Q: The target is a phage head-tail adaptor from Aurantimonadaceae, and the chain shown may be only one domain of it. The binder is a 63-residue minibinder. Here are the two starting sequences.
Target: MTAKRLFIDPGLLRELAVLERPSETPDGMGGALIEWVAVGSVSIHIEPVSARRFERFDQAQGETRLRVLCRTAETIVRGRRFRIGERRLFIEAVYDPDESGRYLLCLCREEAQ
Starting binder: HLRVELTKMGSSPENIRLFNEAKRKILSILRSSLSYEEKKRRLKKVVEDYRRKSIEASLRRNQ

Predicted structure:
């Protein structure tokens, strides 16, 4: 007997992002140049989850965690990022949110610029 | 250790040329014998100049 699946509205996937992978060139001294290389375009839905605040001496500095919904693709993995204009959403975890194999939920961070 | 990120700003021949120029400069600085602080200062300038030039190139094409 198959368990009931959660409904996900594919019409929510309206934001166009570029998926990027990192490519490192070592400097031979423990440092590196990191190039972000486009893999392809992905239609996504962005849901803000929370803002995290890191206390500094006289300023608050924060990063935002976001949930990003997209269709399943093997290219969408931890360590890559979504880019939308100047926004960069770094993928930290990827789940199948409704156990259907049709969608991925990506936990992303976006650092303050 | 220094890790520098560089992102392509467009696909035109000028944008590609600017990206490759910035990449060469960054690697030269990273591989140099300069101090950590001097590398940071020069890398910041290279990245800032790259972003400015790339934006200017994109604006010219839209006129």
């Amino acid at each position: 007997m198959t368990a009931k699946r959660l409904f996900i509205d594919p019409g929510l996937l309206r934001e166009l992002a570029v998926l990027e992978r990192p490519s490192e060139t070592p400097d031979g001294m423990g440092g590196a140049l990191i190039e972000w290389v486009a893999v392809g375009s992905v239609s996504i839905h962005i849901e803000p989850v929370s803002a995290r605040r890191f206390e500094r001496f006289d300023q608050a500095q924060g990063e935002t965690r976001l949930r990003v919904l997209c269709r399943t693709a093997e290219t969408i993995v931890r360590g890559r990022r979504f880019r939308i204009g100047e926004r960069r959403l770094f993928i930290e975890a990827v789940y199948d949110p409704d156990e259907s194999g049709r969608y991925l939920l990506c936990l992303c961070r976006e650092e303050a610029q | 250790h220094l890790r520098v990120e560089l992102t392509k700003m467009g696909s035109s021949p000028e944008n590609i040329r600017l990206f490759n120029e910035a990449k060469r400069k960054i690697l030269s600085i990273l591989r140099s014998s300069l101090s950590y602080e001097e590398k940071k200062r020069r890398l910041k300038k290279v990245v800032e100049d790259y972003r400015r030039k790339s934006i200017e190139a994109s604006l010219r094409r839209n006129q």
How does the starting design sit?

A: The binder's first strand lies beside a target strand. The backbones of binder L2, V4 and L6 hydrogen-bond with the backbones of target A32, I34 and W36. Side chains on that strand add to this: R3 pairs its charge with target E24, E5 with target R81, and T7 hydrogen-bonds to R81. The first helix covers the same area, with F19 against target E35, K23 reaching E35 and L33, I26, L27 and L30 resting on L33, and R31 near P26 and D27. The second helix mostly faces away. Every pose and every verdict on binding here is inferred from computed structures; nothing was measured.

Q: Trial 1 makes T7S/K23N in the parent sequence. T7, on the strand, hydrogen-bonds to target R81. K23, on the first helix, touches L33 and E35 and forms a salt bridge with E35. What do the changes do?

A: Predicted affinity decreases sharply, so the parent sequence stays as it is. The model finds no dependable placement for the variant, so there are no new contacts to compare. One likely factor is that asparagine has no positive charge to offer E35, but the two changes came together and their shares are unknown.

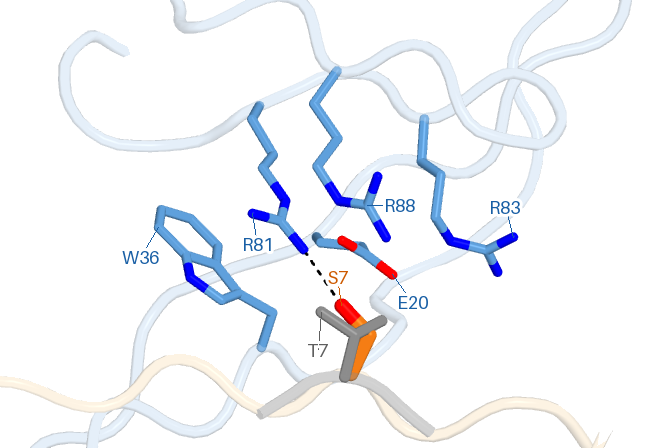
Close-up of T7S, with the old side chain in gray, the new one in orange and target residues E20, W36, R81, R83 and R88 in blue. Dashes in these pictures mark polar contacts in a single prediction; the text counts only contacts that most of the models share.

Q: Trial 2 is a single change, F19S. F19 sits on the first helix with its ring against target E35. How does serine fare there?

A: Predicted affinity increases, and S19 joins the parent sequence. Serine hydrogen-bonds to E35. Nearby, L6 now meets L33, and K8 reaches E35 and gains a backbone hydrogen bond with W36, while L30 loses its touch on L33. A small polar side chain probably suits a charged glutamate better than a greasy ring does.

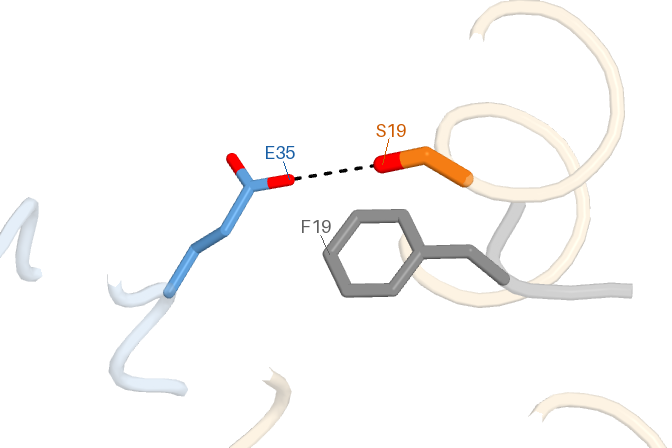
Close-up of F19S beside target residue E35.

Q: Trial 3 makes L6I/K8R, both on the strand. L6 lies against target L33, and its backbone bonds with I34 and W36. K8 lies against E35, and its backbone bonds with W36. What follows?

A: Predicted affinity increases again, and both changes are carried forward. The backbone bonds all remain. I6 touches E35 as well as L33, R8 extends to V37, and R31 on the helix now hydrogen-bonds to the backbone of D27. Arginine's greater length may account for the wider reach at position 8, but the gain can't be divided between the two changes.

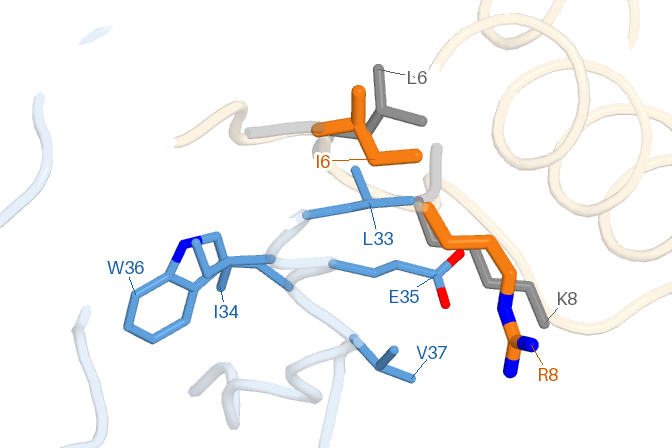
Close-up of L6I and K8R with target residues L33, I34, E35, W36 and V37.

Q: Trial 4 makes L2N/L27F/L30F. L2 contributes a backbone bond with target A32. On the helix, L27 rests on T25 and L33, and L30 on D27. Do larger rings help?

A: Predicted affinity decreases, and the parent sequence is kept. N2 holds its backbone bond, F27 adds contact with D27, and F30 adds A32. Yet I26 loses L33, and R31 loses its bond to the D27 backbone. The bulk of the rings may crowd these neighbors, though the three changes weren't separated.

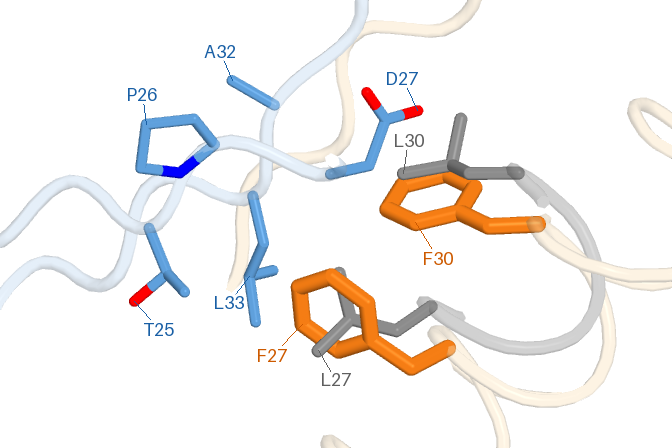
Close-up of L27F and L30F with target residues T25, P26, D27, A32 and L33.

Q: Trial 5 makes R3Y/I6V/R8K, all on the strand. R3 pairs with target E24 and touches I34. I6 covers L33 and E35, R8 lies along E35 and V37, and both hold backbone bonds to the target strand. What does the trio do?

A: Predicted affinity decreases sharply, and none of the three is kept. The binder is placed differently: Y3 and V6 have no lasting contact with the target, and K8 only grazes E111. The strand pairing is gone, which probably explains the drop, but the contacts don't show which change upset it.

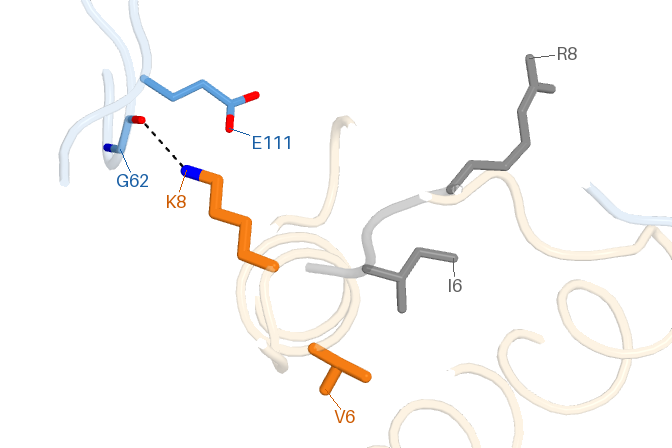
Close-up of R8K and I6V, the old binder laid onto the new pose, with target residues G62 and E111.

Q: Trial 6 makes R8W/M9E. R8 touches target E35 and V37, and its backbone bonds with W36. M9, in the loop after the strand, lightly touches R83. Could a large ring and a negative charge do more?

A: Predicted affinity decreases sharply, and the parent sequence stands. E9 does form a salt bridge with R83, and W8 hydrogen-bonds to E35. But W8 loses V37 and the backbone bond with W36, I6 leaves L33, S19 loses its bond to E35, and R31 loses its bond to the D27 backbone, while L30 gains L33. Tryptophan's bulk is a plausible cause, with M9E not yet ruled out.

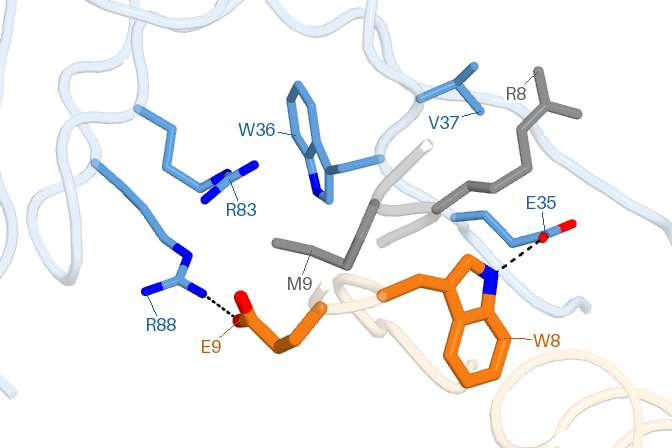
Close-up of R8W and M9E with target residues E35, W36, V37, R83 and R88.

Q: Trial 7 makes T7P/K23I. T7 hydrogen-bonds to target R81, and K23 touches L33 and E35 with a salt bridge to E35. How does this pair do?

A: Predicted affinity decreases sharply, and neither change is carried on. Again the model can't settle on a placement. Isoleucine could still lie against L33 but has no charge for E35, which may matter. Proline, a poor fit in most strands, could equally be at fault.

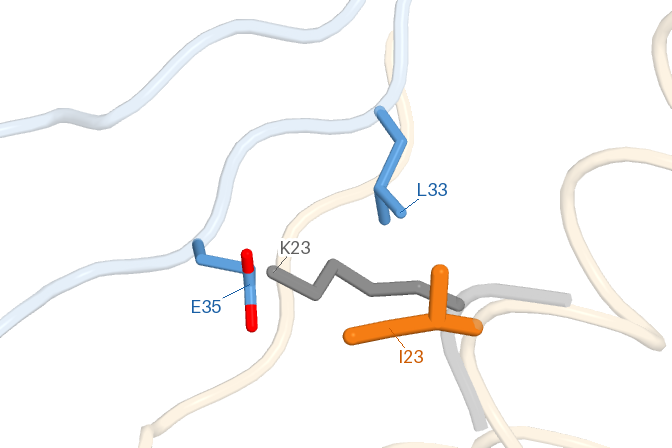
Close-up of K23I with target residues L33 and E35.

Q: Trial 8 makes R3L/V4A, neighbors on the strand. R3 pairs with target E24 and touches I34. V4 covers L33, and its backbone bonds with A32 and I34. What if both become plain greasy residues?

A: Predicted affinity decreases sharply, so R3 and V4 remain. No trustworthy pose emerges. Alanine is smaller than valine and would cover less of L33, while leucine can't form polar links to the target with its side chain. Either loss could contribute.

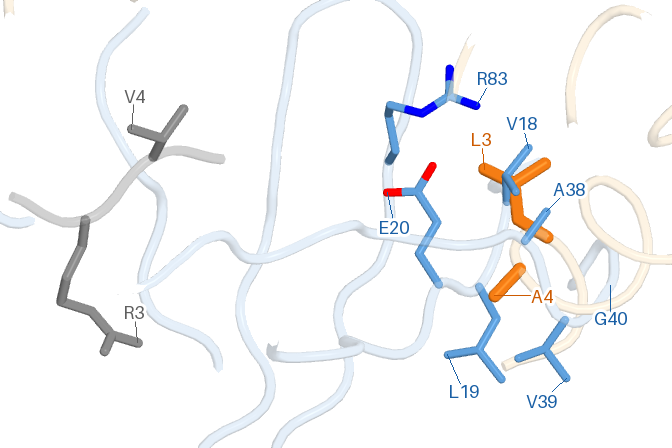
Close-up of R3L and V4A, the variant laid onto the earlier design's pose, with target residues V18, L19, E20, A38, V39, G40 and R83.

Q: Trial 9 makes H1R/E5R/I6L. H1 rests on target G30. E5 touches I34, hydrogen-bonds to W36 and pairs with R81. I6 covers L33 and E35 and holds its backbone bonds. What changes?

A: Predicted affinity decreases, and the parent sequence is unchanged. R1 still touches G30, but R5 keeps only I34, and L6 loses E35 while holding its backbone bonds. R8 gains a salt bridge with E35, and R31 loses its bond to the D27 backbone. The likeliest problem is R5, which puts a positive charge near the positive R81, though it wasn't tested alone.

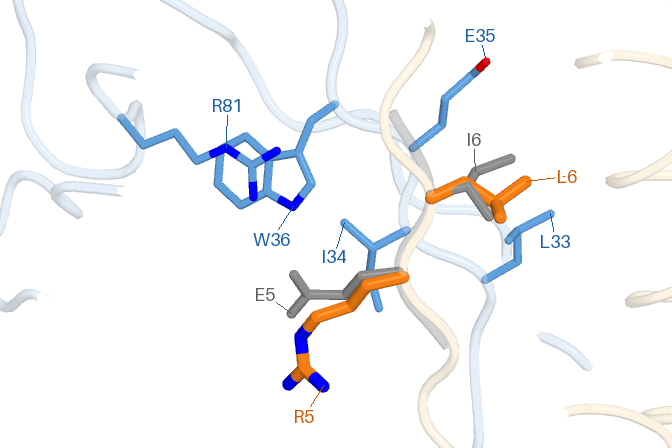
Close-up of I6L and E5R with target residues L33, I34, E35, W36 and R81.

Q: Trial 10 makes S19E/R31N on the first helix. S19 hydrogen-bonds to target E35, and R31 hydrogen-bonds to the backbone of D27. Do these swaps hold the helix in place?

A: Predicted affinity decreases sharply, and S19 and R31 stay. The variant gets no reliable placement. A glutamate at 19 would bring a negative charge close to the negative E35, a probable source of repulsion, but R31N can't be excluded.

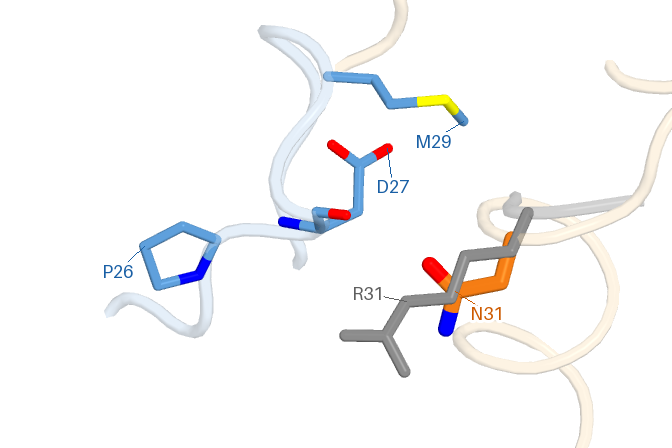
Close-up of R31N with target residues P26, D27 and M29.

Q: Trial 11 makes M9E/I26V/D49E. M9 lightly touches target R83, I26 lies on L33, and D49, on the second helix, has no lasting contact. Is there any shift?

A: Predicted affinity is essentially unchanged, and the parent sequence is retained. E9 forms a salt bridge with R83, V26 keeps its place on L33, and E49 still touches nothing lasting. R31 loses its bond to the D27 backbone, which may offset what E9 adds.

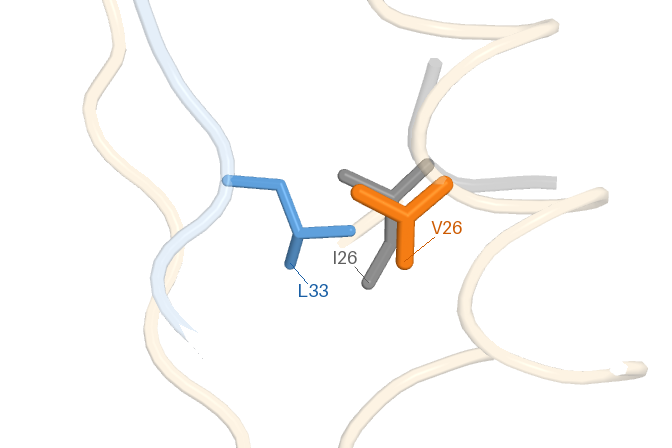
Close-up of I26V with target residue L33.

Q: Trial 12 makes E5M/R31M. E5 touches target I34, hydrogen-bonds to W36 and pairs with R81. R31 hydrogen-bonds to the backbone of D27. What does methionine do in both places?

A: Predicted affinity barely moves, and the changes are not adopted. M5 still covers I34 but has given up the links to W36 and R81. M31 touches D27 without the hydrogen bond. The contacts alone don't explain why so many lost polar links cost so little.

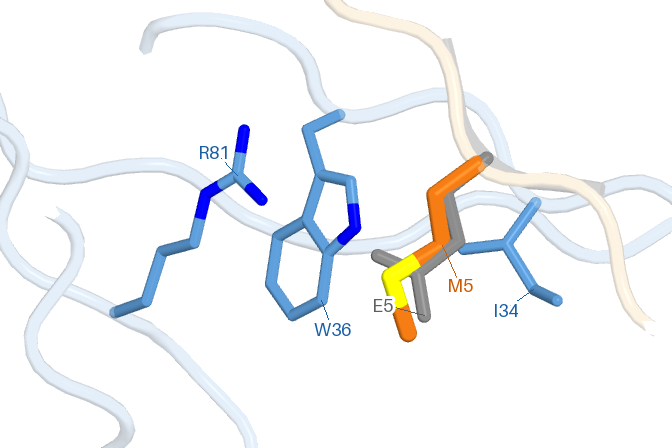
Close-up of E5M with target residues I34, W36 and R81.

Q: Trial 13 is the single change L30H. L30, on the first helix, lies against target D27. Does a polar ring do better beside that aspartate?

A: Predicted affinity decreases, and L30 is kept. H30 stays against D27 and even hydrogen-bonds to it, so the local contacts don't explain the drop. Losing leucine's greasy surface is one possible cost.

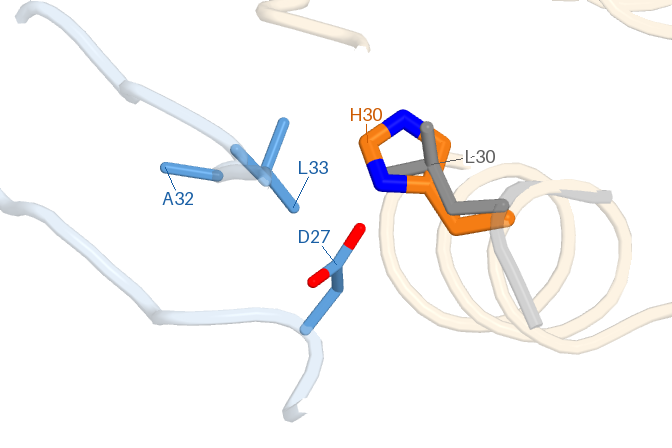
Close-up of L30H with target residues D27, A32 and L33.

Q: Trial 14 makes E5R/S19T/R31Y. E5 touches target I34, bonds to W36 and pairs with R81. S19 hydrogen-bonds to E35, and R31 to the backbone of D27. What becomes of the three?

A: Predicted affinity decreases sharply, and the parent sequence holds. No credible pose is found. R5 would again set a positive charge near R81, a likely handicap, but the parts played by T19 and Y31 are unknown.

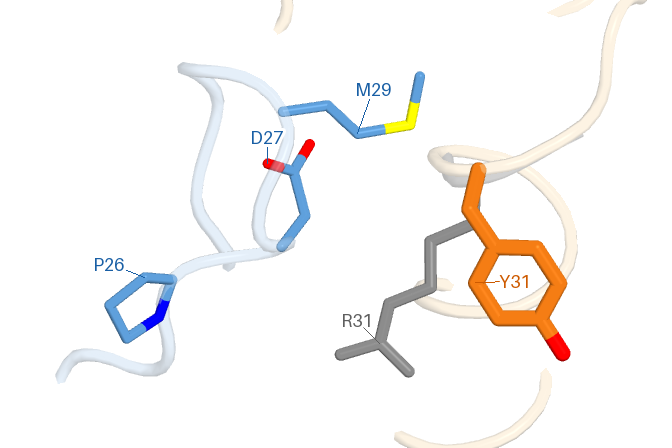
Close-up of R31Y, the variant laid onto the earlier design's pose, with target residues P26, D27 and M29.

Q: Trial 15 makes H1N/T7I/I26V. H1 rests on target G30, T7 hydrogen-bonds to R81, and I26 lies on L33. What happens when these go in together?

A: Predicted affinity increases, and all three enter the parent sequence. N1 still rests on G30, and V26 still covers L33. I7 gives up the hydrogen bond and lightly touches E20, W36, R81 and R83 instead. Isoleucine's branched shape suits strands in general, which may help, but no single change can claim the gain.

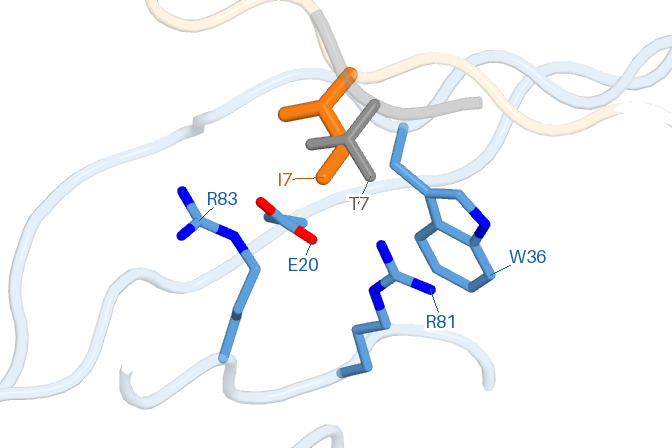
Close-up of T7I with target residues E20, W36, R81 and R83.

Q: Trial 16 makes R3Y/R52K. R3 pairs with target E24 and touches I34, while R52, on the second helix, has no lasting contact. Can tyrosine replace the charge pair?

A: Predicted affinity stays about level, so the parent sequence is left alone. Y3 hydrogen-bonds to the backbone of G30 and lies against G31 and A32. K52 remains out of contact. Tyrosine's ring and polar group seem to make up for the lost salt bridge.

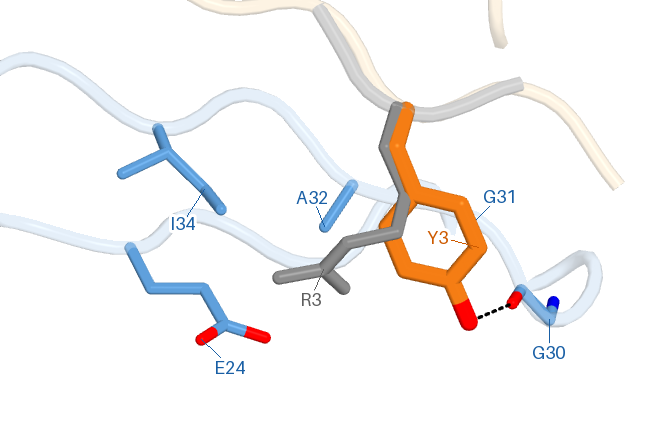
Close-up of R3Y with target residues E24, G30, G31, A32 and I34.

Q: Trial 17 makes V26A/L30R on the first helix. V26 covers target L33, and L30 lies against D27. Does a positive charge near D27 pay for a smaller residue at 26?

A: Predicted affinity decreases sharply, and both original residues stay. The model gives no firm pose. Alanine has less surface to lay on L33 than valine, which may loosen the helix, though L30R could be just as responsible.

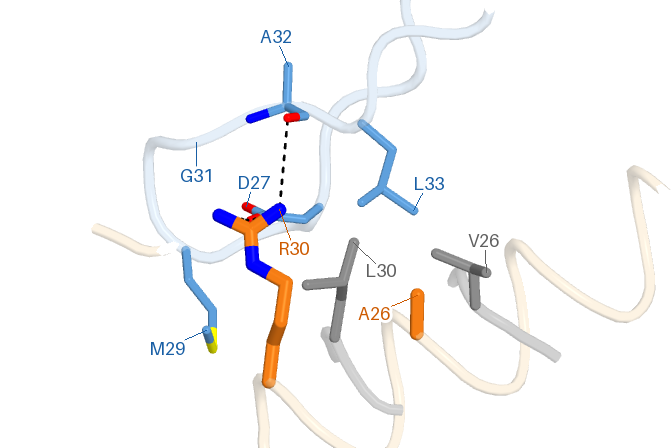
Close-up of L30R and V26A with target residues D27, M29, G31, A32 and L33.

Q: Trial 18 makes R3Y alone, again replacing the residue that pairs with target E24 and touches I34. Does it behave differently without company?

A: No real difference: predicted affinity is unchanged, and R3 remains. Y3 again bonds to the backbone of G30 and lies on G31 and A32. One set of contacts appears to be worth about as much as the other.

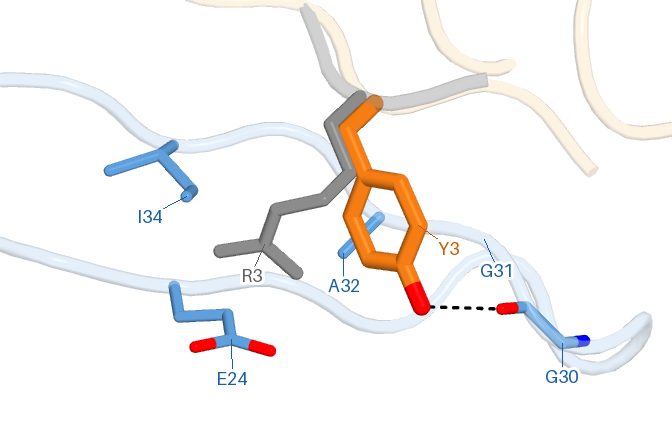
Close-up of R3Y, made alone, with target residues E24, G30, G31, A32 and I34.

Q: Trial 19 makes M9E alone. In the current parent sequence, M9 lightly touches target A38. What does the negative charge bring by itself?

A: Predicted affinity holds steady, and M9 is kept. E9 forms a salt bridge with R83, but the model assigns it no clear benefit. Such a pair may gain little if both charges are otherwise well served by water.

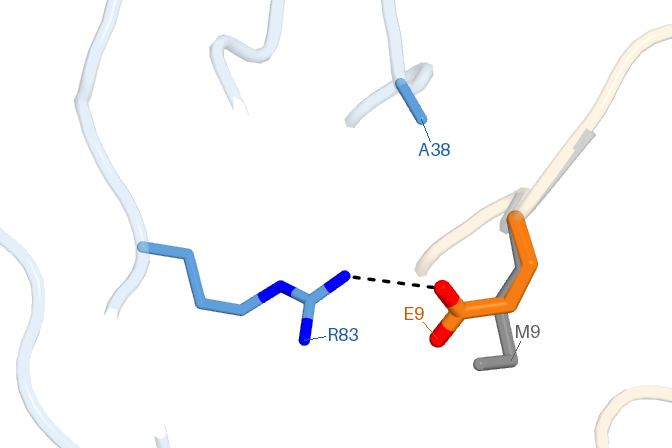
Close-up of M9E with target residues A38 and R83.

Q: Which sequence stands at the end?

A: The parent sequence from trial 15, carrying H1N/L6I/T7I/K8R/F19S/I26V. Its predicted affinity is far higher than the starting design's, and its modelled interface is confident.
Final binder: NLRVEIIRMGSSPENIRLSNEAKRKVLSILRSSLSYEEKKRRLKKVVEDYRRKSIEASLRRNQ

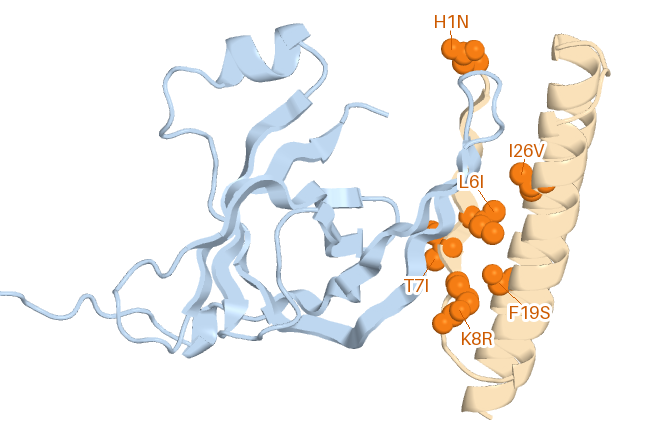
The whole final complex, with the target in pale blue, the binder in pale orange and the side chains that differ from the start as orange spheres.

Q: What, then, does this target want from a binder?

A: The predictions favor a strand whose backbone pairs with target A32, I34, W36 and A38, backed by a helix over L33 and E35. On the strand, V4 and I6 supply greasy cover. Position 8 suits a long, positive residue beside E35. R8W fell sharply alongside M9E, and M9E alone was neutral, so the tryptophan is the likelier fault.

Position 3 accepts arginine, facing E24, or tyrosine, facing G30 and G31; leucine fell, but together with V4A. Position 5 suits glutamate near R81 and R88. Methionine was tolerated alongside R31M, whereas arginine fell both times, always in company. Isoleucine at 7 arrived with a gain it shares with two other changes.

On the helix, position 19 favors a small polar serine by E35, the clearest lesson because F19S was tested alone. Position 23 appears to need lysine's positive charge, though both replacements came with changes at T7. Position 26 takes valine or isoleucine against L33, and alanine is suspect. Leucine is the safest choice at 27 and 30: L30H alone lowered predicted affinity, and phenylalanine and arginine fell in mixed sets. Arginine at 31 reaches P26 and D27, but methionine was tolerated there.

What to avoid, by these predictions, is positive charge facing R81, negative charge facing E35, and bulk that disturbs the strand pairing. Changes on the outward face of the second helix, such as D49E and R52K, came with no visible shift.